# Nanobody variants against a gammaproteobacterial conserved domain protein

The target is a conserved domain protein from Gammaproteobacteria: MYTALPVRHPFRNKRPMMTGREGVTRYRLIFTPGPLPHPDLIRELNAWRSIIRMLGLNGCDPQRYGGLAYGNVSLRLPDGGIRFLISGTQTGGRMHLTADDYCEVHGFDLETNRLEARGPIPPSSEALTHAAVYRADPAWHCVMHAHSPEIWRHAGTLGLRTTAPEIEYGTPAMALAVAALATKPGVPLIAMLGHSDGVIAYGGTVDATARILITYLAEALQLDDSSTAGQPATTP

The starting nanobody, numbered sequentially along its chain, is: QLQLVESGGGLVQAGGSMRLSCAASGTITDFLMGWHRQAPGKQRELVAKIMGDYASYDDSVKGRFTISRDNTKNTVYLQMNSLKVEDTAVYYCAALDFREADRIYWGQGTQVTVSS

In silico complex, binder last:
């Protein structure tokens, strides 16, 4: 069921006492409508995103996550800076995207919870978390956020780094926690324990990033096959 | 709360044209506006969207359909040309408020039936 259809009144700002509530804006977006990115820039990313969608790592399920689309992908622009292209808001459920479904983030500040973007579609609500990865290390050129109950519940056994359960989706605290983890060596896949089923992969190339997700999905499925009942991995 | 009301649907022969309208109860200037459709037995799918002056289309309708908006009338249009039987669906107008909570407002839908 689409829980978004009978939505609460359209408010521009957080309600008082809104800590932990869904539907509250988590970062301040300064968005300007503008032209689509050149299709050649996103061609490889978009092809891999289609595979990620076919696998259910991006998607939309009326029975889950309030019926909202989930998952988003991005790549750093080759200008030596911090600008990146990211899939737009609510695109996770579509089987195929085009360049019209991507926008450019051209500025952000994690500490003041601010992001500046331009394009034919507003950026994903997770855009600040992607920005955190790109700020953490110039080596990271691609970020893919996915939902995988399989990977998420086995995060401990898989040896993944995790954010604390108290850290909520789309907040500055989540972005900062991800940034801190993305500076450390190890498998470039983080399980976001405060974000049900949420994982974020990053890498030096689009191909490498997508393959991290696919490989760890396969590993998680093997663990499910060998266990009676899977539970999310929890780290205190 | 933004309300959206579609109109203009009906029966049309294949090859024909039809224009849908979506009247909004308030200002739509800062919304991502879109048309979706749902054919019998299928999932609802995005047909066209527009943000500011930038429109985009599903491949199945590109070149045949045109989305436009008139912010002074708070109205979004879908001009459908060269209609095919497979365009038969209920067409829904949608408005996305991306700044506050990714809230999507939906119209009630208007039936478009393309006869062969």
């Amino acid at each position: 069921m689409y829980t978004a259809l009978p939505v609460r009144h359209p408010f521009r700002n957080k309600r008082p006492m809104m800590t932990g509530r869904e539907g509250v804006t988590r970062y301040r977006l300064i968005f300007t409508p503008g032209p689509l990115p050149h299709p050649d820039l996103i061609r490889e990313l978009n092809a891999w995103r289609s595979i990620i969608r076919m696998l259910g790592l991006n998607g939309c399920d009326p029975q889950r996550y309030g019926g909202l689309a989930y998952g988003n992908v991005s790549l750093r622009l080759p200008d030596g800076g911090i600008r990146f292209l990211i899939s737009g808001t609510q695109t996770g459920g579509r089987m195929h995207l085009t360049a019209d479904d991507y926008c450019e983030v051209h500025g952000f500040d994690l500490e003041t919870n601010r992001l500046e973007a331009r394009g034919p579609i507003p950026p994903s609500s997770e855009a600040l978390t992607h920005a955190a990865v790109y700020r953490a290390d110039p080596a990271w050129h691609c970020v893919m956020h996915a939902h995988s109950p399989e990977i998420w519940r086995h995060a401990g056994t898989l040896g993944l780094r995790t954010t604390a359960p108290e850290i909520e989706y789309g907040t500055p605290a989540m972005a900062l926690a991800v940034a801190a983890l993305a500076t450390k060596p190890g498998v470039p896949l983080i399980a976001m324990l405060g974000h049900s089923d949420g994982v974020i992969a990053y890498g030096g190339t689009v191909d490498a990033t997508a393959r991290i997700l696919i490989t760890y999905l396969a590993e998680a499925l093997q663990l499910d096959d060998s266990s009676t009942a899977g539970q999310p991995a929890t780290t205190p | 709360q933004l309300q959206l009301v579609e109109s203009g649907g009906g029966l049309v022969q294949a090859g024909g044209s039809m224009r849908l309208s979506c009247a909004a109860s308030g200002t739509i200037t800062d919304f991502l506006m879109g048309w979706h459709r749902q054919a019998p037995g299928k999932q609802r799918e995005l047909v066209a969207k527009i943000m500011g002056d930038y429109a985009s289309y599903d491949d199945s309708v590109k070149g045949r359909f045109t989305i436009s908006r008139d912010n002074t009338k708070n109205t979004v249009y879908l001009q459908m040309n060269s209609l095919k039987v497979e365009d038969t669906a209920v067409y829904y107008c949608a408005a996305l408020d991306f700044r506050e909570a990714d809230r999507i407002y939906w119209g009630q839908g208007t039936q478009v039936t393309v006869s062969s």

None of these binders has been made or tested, and all structures and binding effects are predictions.

## Around the CDR loops

The first candidate carries D97P/Y105N, at two CDR3 positions that make no lasting contact with the target. It is predicted to bind far less tightly than the starting design, which remains the current lead. No reliable binding pose emerges, so contacts cannot explain the loss. Proline may distort the loop, or Y105 may help to support it.

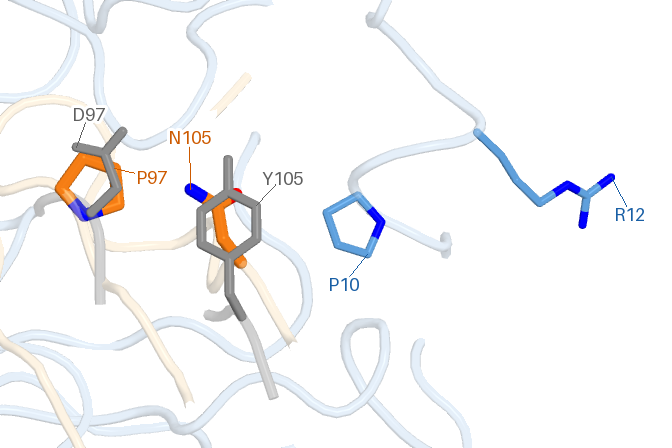
D97P/Y105N is shown with old side chains in gray, new ones in orange, and target P10 and R12 in blue. In every panel, a dashed line is a polar contact in that particular model; the text follows the consensus of the predictions, so the two can differ.

L32F/A55Y changes CDR1 residue L32, which rests on target I121, and CDR2 residue A55, which grazes target D100. Binding would probably be severely compromised. The nanobody has no well-defined placement, perhaps because one or both rings need more room than the interface offers.

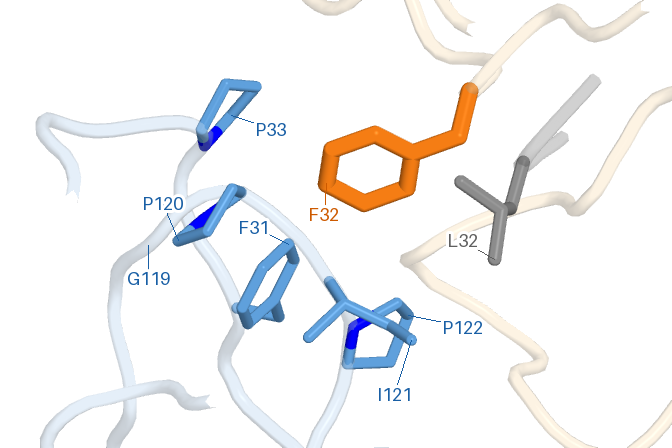
L32F is shown with target F31, P33 and G119 to P122.

L96I alters a CDR3 leucine that lies against target T89 and Q90. The modelled interface is more stable, and this candidate becomes the current lead. The pose shifts, with I96 touching Q90 but not T89. Branching closer to the backbone may seat the loop better while keeping the position hydrophobic.

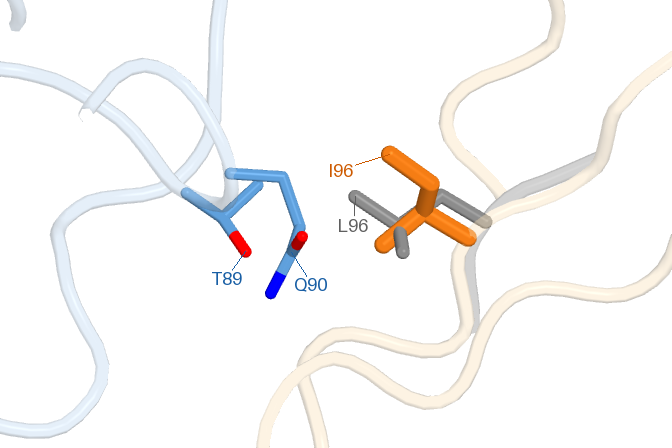
L96I is shown with target T89 and Q90.

## The hydrophobic patch around target P122

L32Y/I96L replaces L32, now against target I121 and P122, and returns I96, beside target Q90, to leucine. Versus the current lead, it is predicted to bind far worse, and its pose is uncertain. Leucine at 96 allows a defined pose in the starting design, so suspicion falls on the ring at 32, although that mutation is not isolated.

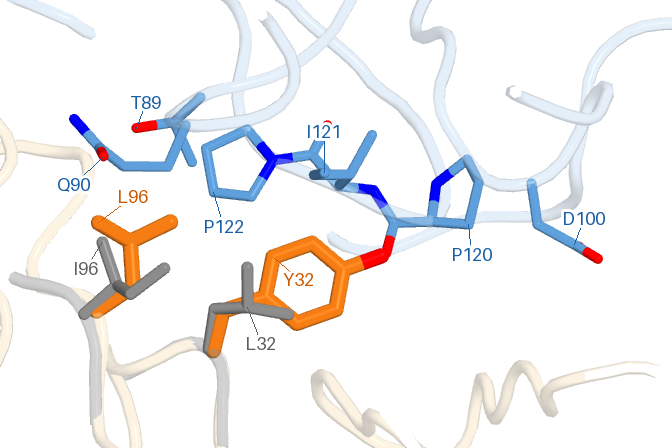
L32Y/I96L is overlaid on the earlier pose, with target T89, Q90, I121 and P122.

In M51Y/E100D, the outgoing methionine nestles among target F31, P33, P120 and P122, while the glutamate only brushes target V24 and T25. Computed binding appears greatly diminished, with no dependable pose. Flexible methionine may fit this nonpolar cluster better than rigid, hydroxyl-bearing tyrosine, but the shorter acid could also contribute.

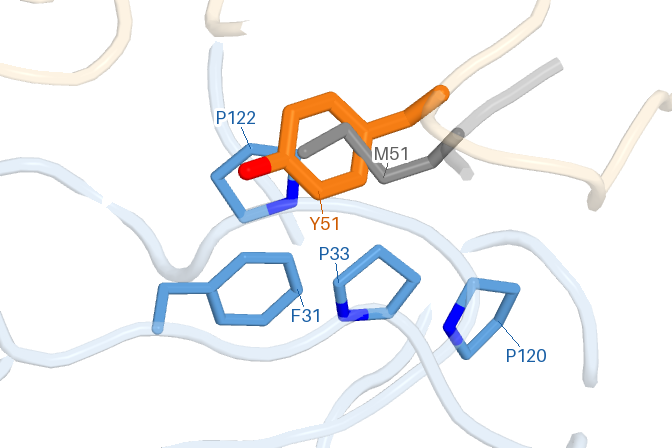
M51Y is shown with target F31, P33, P120 and P122.

F98I/E100R changes the same glutamate along with F98, whose ring meets target L29, F31 and P122 and whose backbone hydrogen-bonds to target T25. This variant is expected to bind less tightly than the current lead. In a shifted pose, I98 keeps F31 and P122 but loses L29 and T25, while R100 lies along target G23 and V24, bonding to the G23 backbone. Binder I96 and A101 gain contacts with target T89 and Q90 respectively, but binder D102 loses its hydrogen bond to T89. The gains apparently fail to cover the losses.

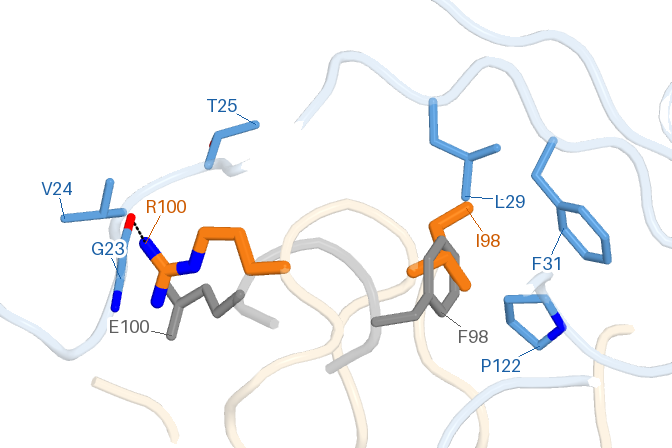
F98I/E100R is shown with target G23 to T25, L29, F31 and P122.

F98V alone removes the ring from target L29, F31 and P122. Binding would probably be compromised, so the L96I design remains the current lead. Valine reaches only P122, and the backbone bond to target T25 disappears. Binder I96 and A101 engage target T89 as D102 lets go of it. In this version of the loop, a smaller side chain seems to give up hydrophobic contact without enough in return.

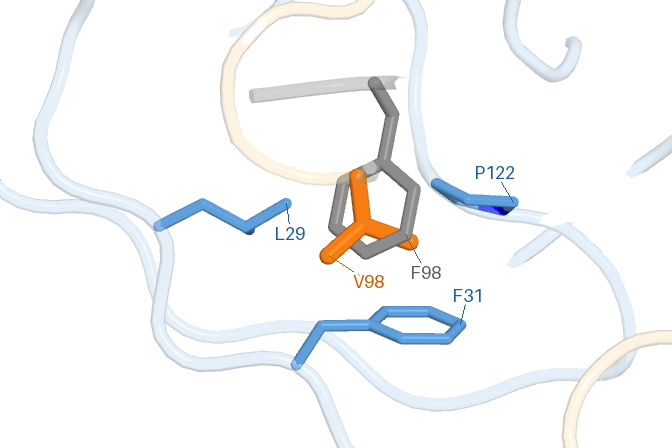
F98V is shown with target L29, F31 and P122.

## CDR3 along target G23 to T25, and the edge of CDR1

R99D/A101L replaces an arginine that skims target T25 and an alanine that leans on target V24. The modelled interface is far more stable, and both mutations enter the current lead.

The pose shifts, and D99 forms a salt bridge with target R12 and backbone hydrogen bonds with T25. L101 settles among target T25, T89, P122 and S125, while its backbone bonds to G23, T25, T89 and Q90. Binder I96 gains target T89, and D102 trades its bond with T89 for one with target Y169 and a contact with L68. Leucine plausibly anchors the loop where its backbone can pair with the target, and the charge reversal may help, but their shares cannot be separated.

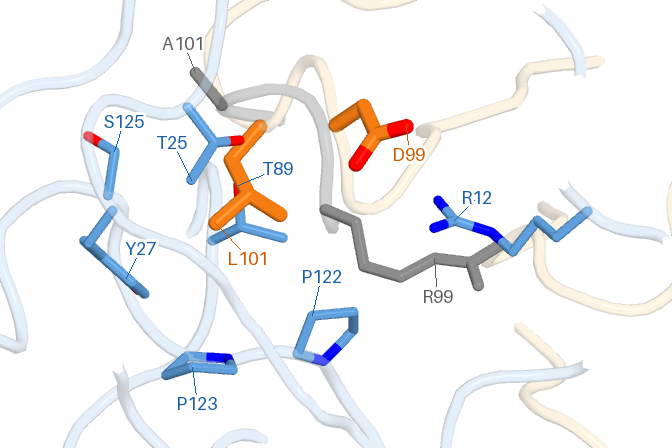
R99D/A101L is shown with target R12, T25, T89, P122 and S125.

D99E/L101E lengthens the acid paired with target R12 and puts a charge in place of the leucine among target T25, T89, P122 and S125. Versus the current lead, it is predicted to bind far worse. The pose moves, leaving E99 in glancing contact with target R12 and K14 and E101 without a steady partner. Binder F98 and E100 lose their bonds to T25, and D102 loses its bond to target Y169. The cost of burying a carboxylate at 101 is a likely cause, though E99 may add to it.

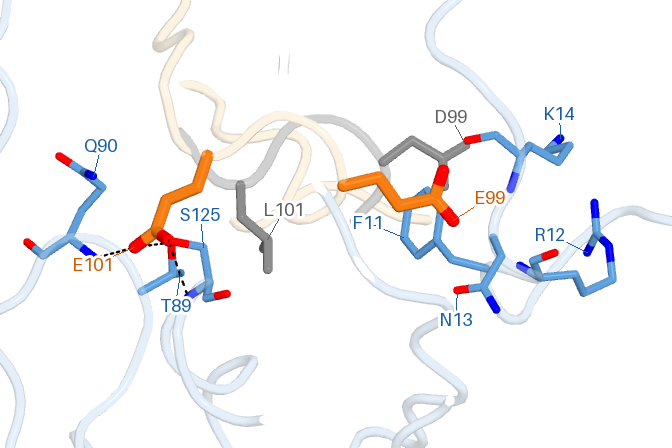
D99E/L101E is shown with target R12, K14, T89, Q90 and S125.

T27S trims a methyl group from a CDR1 residue with no persistent target contact. Computed binding appears essentially unaffected, and the current lead keeps threonine. Serine finds no partner either, which probably explains the indifference.

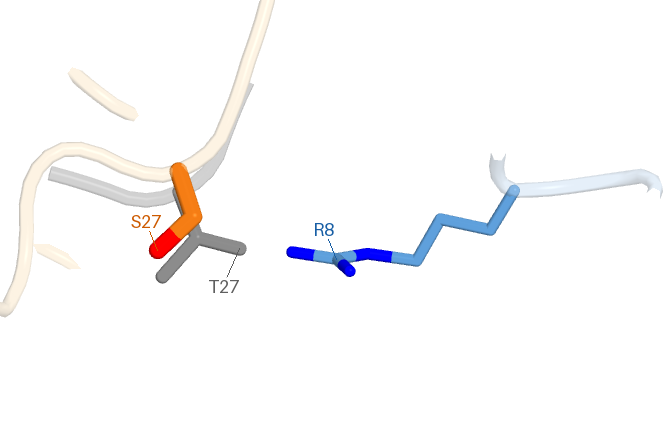
T27S is shown with target R8.

F98I/D99Y replaces both the ring that now touches target R12, L29, F31 and P122 and the acid that pairs with R12. This variant is predicted to bind more tightly and becomes the current lead. After a shift in pose, the I98 side chain touches only P122, the salt bridge is gone, and binder D102 leaves target L68. Both mutated positions keep their backbone bonds to target T25. These contacts do not explain the gain, but they suggest that neither the ring at 98 nor the salt bridge is essential in this loop.

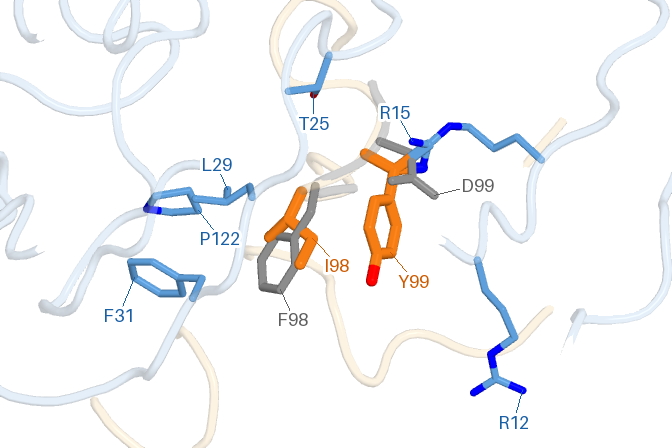
F98I/D99Y is shown with target R12, R15, T25, L29, F31 and P122.

## The surface around target T89 and Q90

I96W/L101V enlarges the isoleucine against target T89 and Q90 and shortens the leucine among target T25, T89, P122 and S125. Binding would probably be badly compromised, and no trustworthy pose results. Tryptophan may crowd its site, valine may underfill its own, or both.

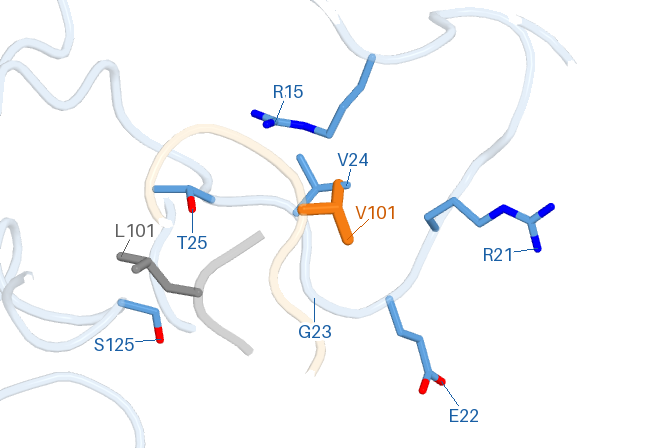
L101V is overlaid on the earlier pose, with target R15, R21 to T25 and S125.

E100L/I104Y changes E100, which lies against target R15 and bonds through its backbone to T25, and I104, which rests on target Q90. The modelled interface is far less stable. L100 touches target M18 and V24 and lacks the T25 bond, while Y104 stays on Q90. The lost bond may matter, as may the extra bulk at 104.

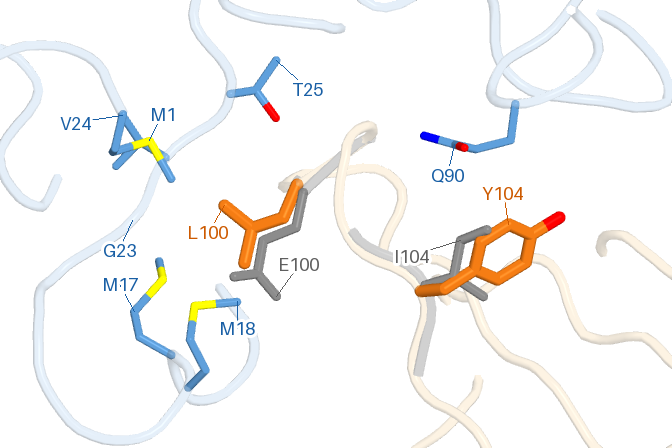
E100L/I104Y is shown with target M18, V24, T25 and Q90.

## CDR2 and CDR3 contacts

K49Y/I104Y combines that mutation beside target Q90 with one in CDR2. Binder K49 forms a salt bridge with target D101, bonds to the backbone of target D100 and lies along target I121. Versus the current lead, the candidate is predicted to bind far worse, and its placement is unresolved. Tyrosine cannot supply lysine's positive charge, but Y104 is also suspect.

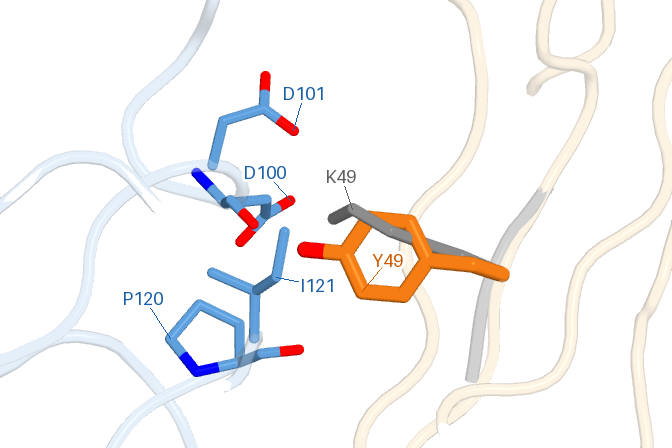
K49Y is overlaid on the earlier pose, with target D100, D101, P120 and I121.

M51F/Y99R replaces the methionine among target F31, P33, P120 and P122 and the tyrosine whose backbone pairs with target T25. Computed binding appears greatly diminished. Both new residues keep the same partners, so the contacts offer no explanation. A ring may fit poorly at 51, as suspected for M51Y, or arginine may be unwelcome near target R12 and R15.

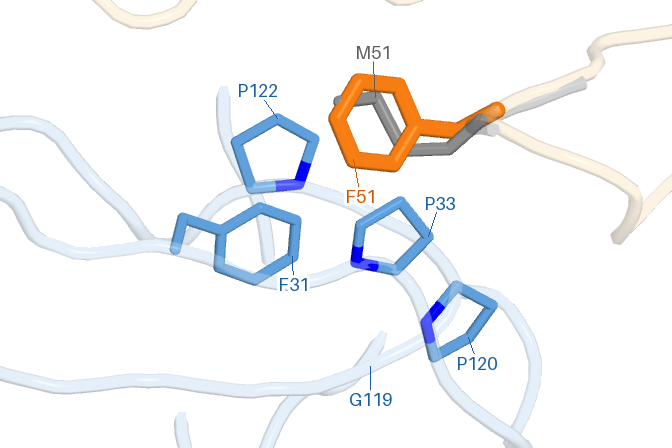
M51F is shown with target F31, P33, G119, P120 and P122.

Y99N/E100L alters two residues whose backbones bond to target T25, with E100 also touching target R15. This variant is expected to bind about as tightly as the current lead, which is retained. The T25 bonds survive, and L100 rests on target G23 and V24. The backbone seems to do much of the work here. Tolerance of L100 also points toward I104Y as the main liability in E100L/I104Y, unless N99 compensates.

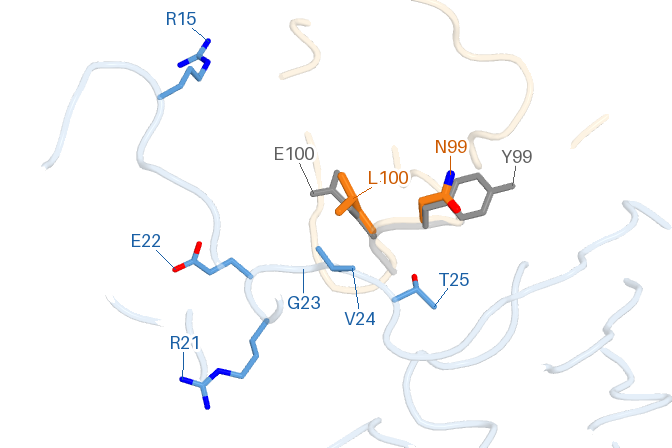
Y99N/E100L is shown with target R15 and R21 to T25.

## The whole interface

The best design carries L96I/F98I/R99Y/A101L and is predicted to bind far better than the starting nanobody: QLQLVESGGGLVQAGGSMRLSCAASGTITDFLMGWHRQAPGKQRELVAKIMGDYASYDDSVKGRFTISRDNTKNTVYLQMNSLKVEDTAVYYCAAIDIYELDRIYWGQGTQVTVSS

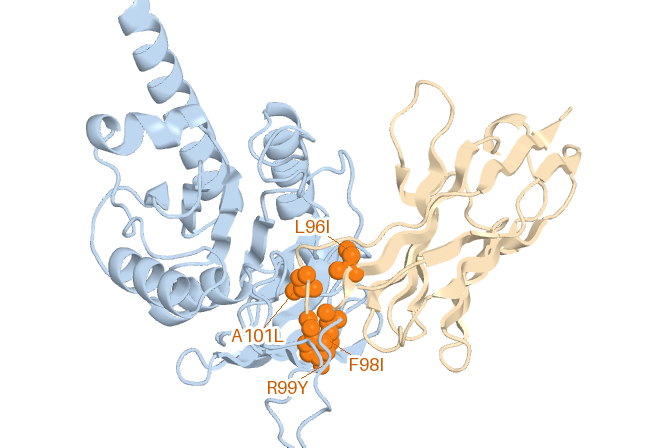
The final complex is shown with the target in pale blue, the binder in pale orange and the mutated side chains as orange spheres.

The predictions favor a CDR3 whose backbone hydrogen-bonds to target G23 and T25, supported by medium-sized aliphatic side chains: isoleucine at binder 96 and 104 beside target Q90, and leucine at 101 among target T25, T89, P122 and S125. Binder D102 adds hydrogen bonds to target S125 and Y169. Positions 99 and 100 accept some variety. Position 98 depends on context, with phenylalanine preferred to valine in the earlier loop and isoleucine serving well alongside Y99 and L101.

Outside CDR3, the favored designs keep L32 and flexible M51 on the hydrophobic patch around target P122, and positively charged K49 opposite target D101. Binder L46, Y54 and S56 also touch the target, but no candidate varies them.

The predictions disfavor candidates with aromatic rings at binder 32, 49, 51, 55, 96 or 104, glutamate or valine at 101, a return to arginine at 99, or D97P/Y105N. Each of these warnings comes from paired mutations, so it applies more firmly to the pair than to either member.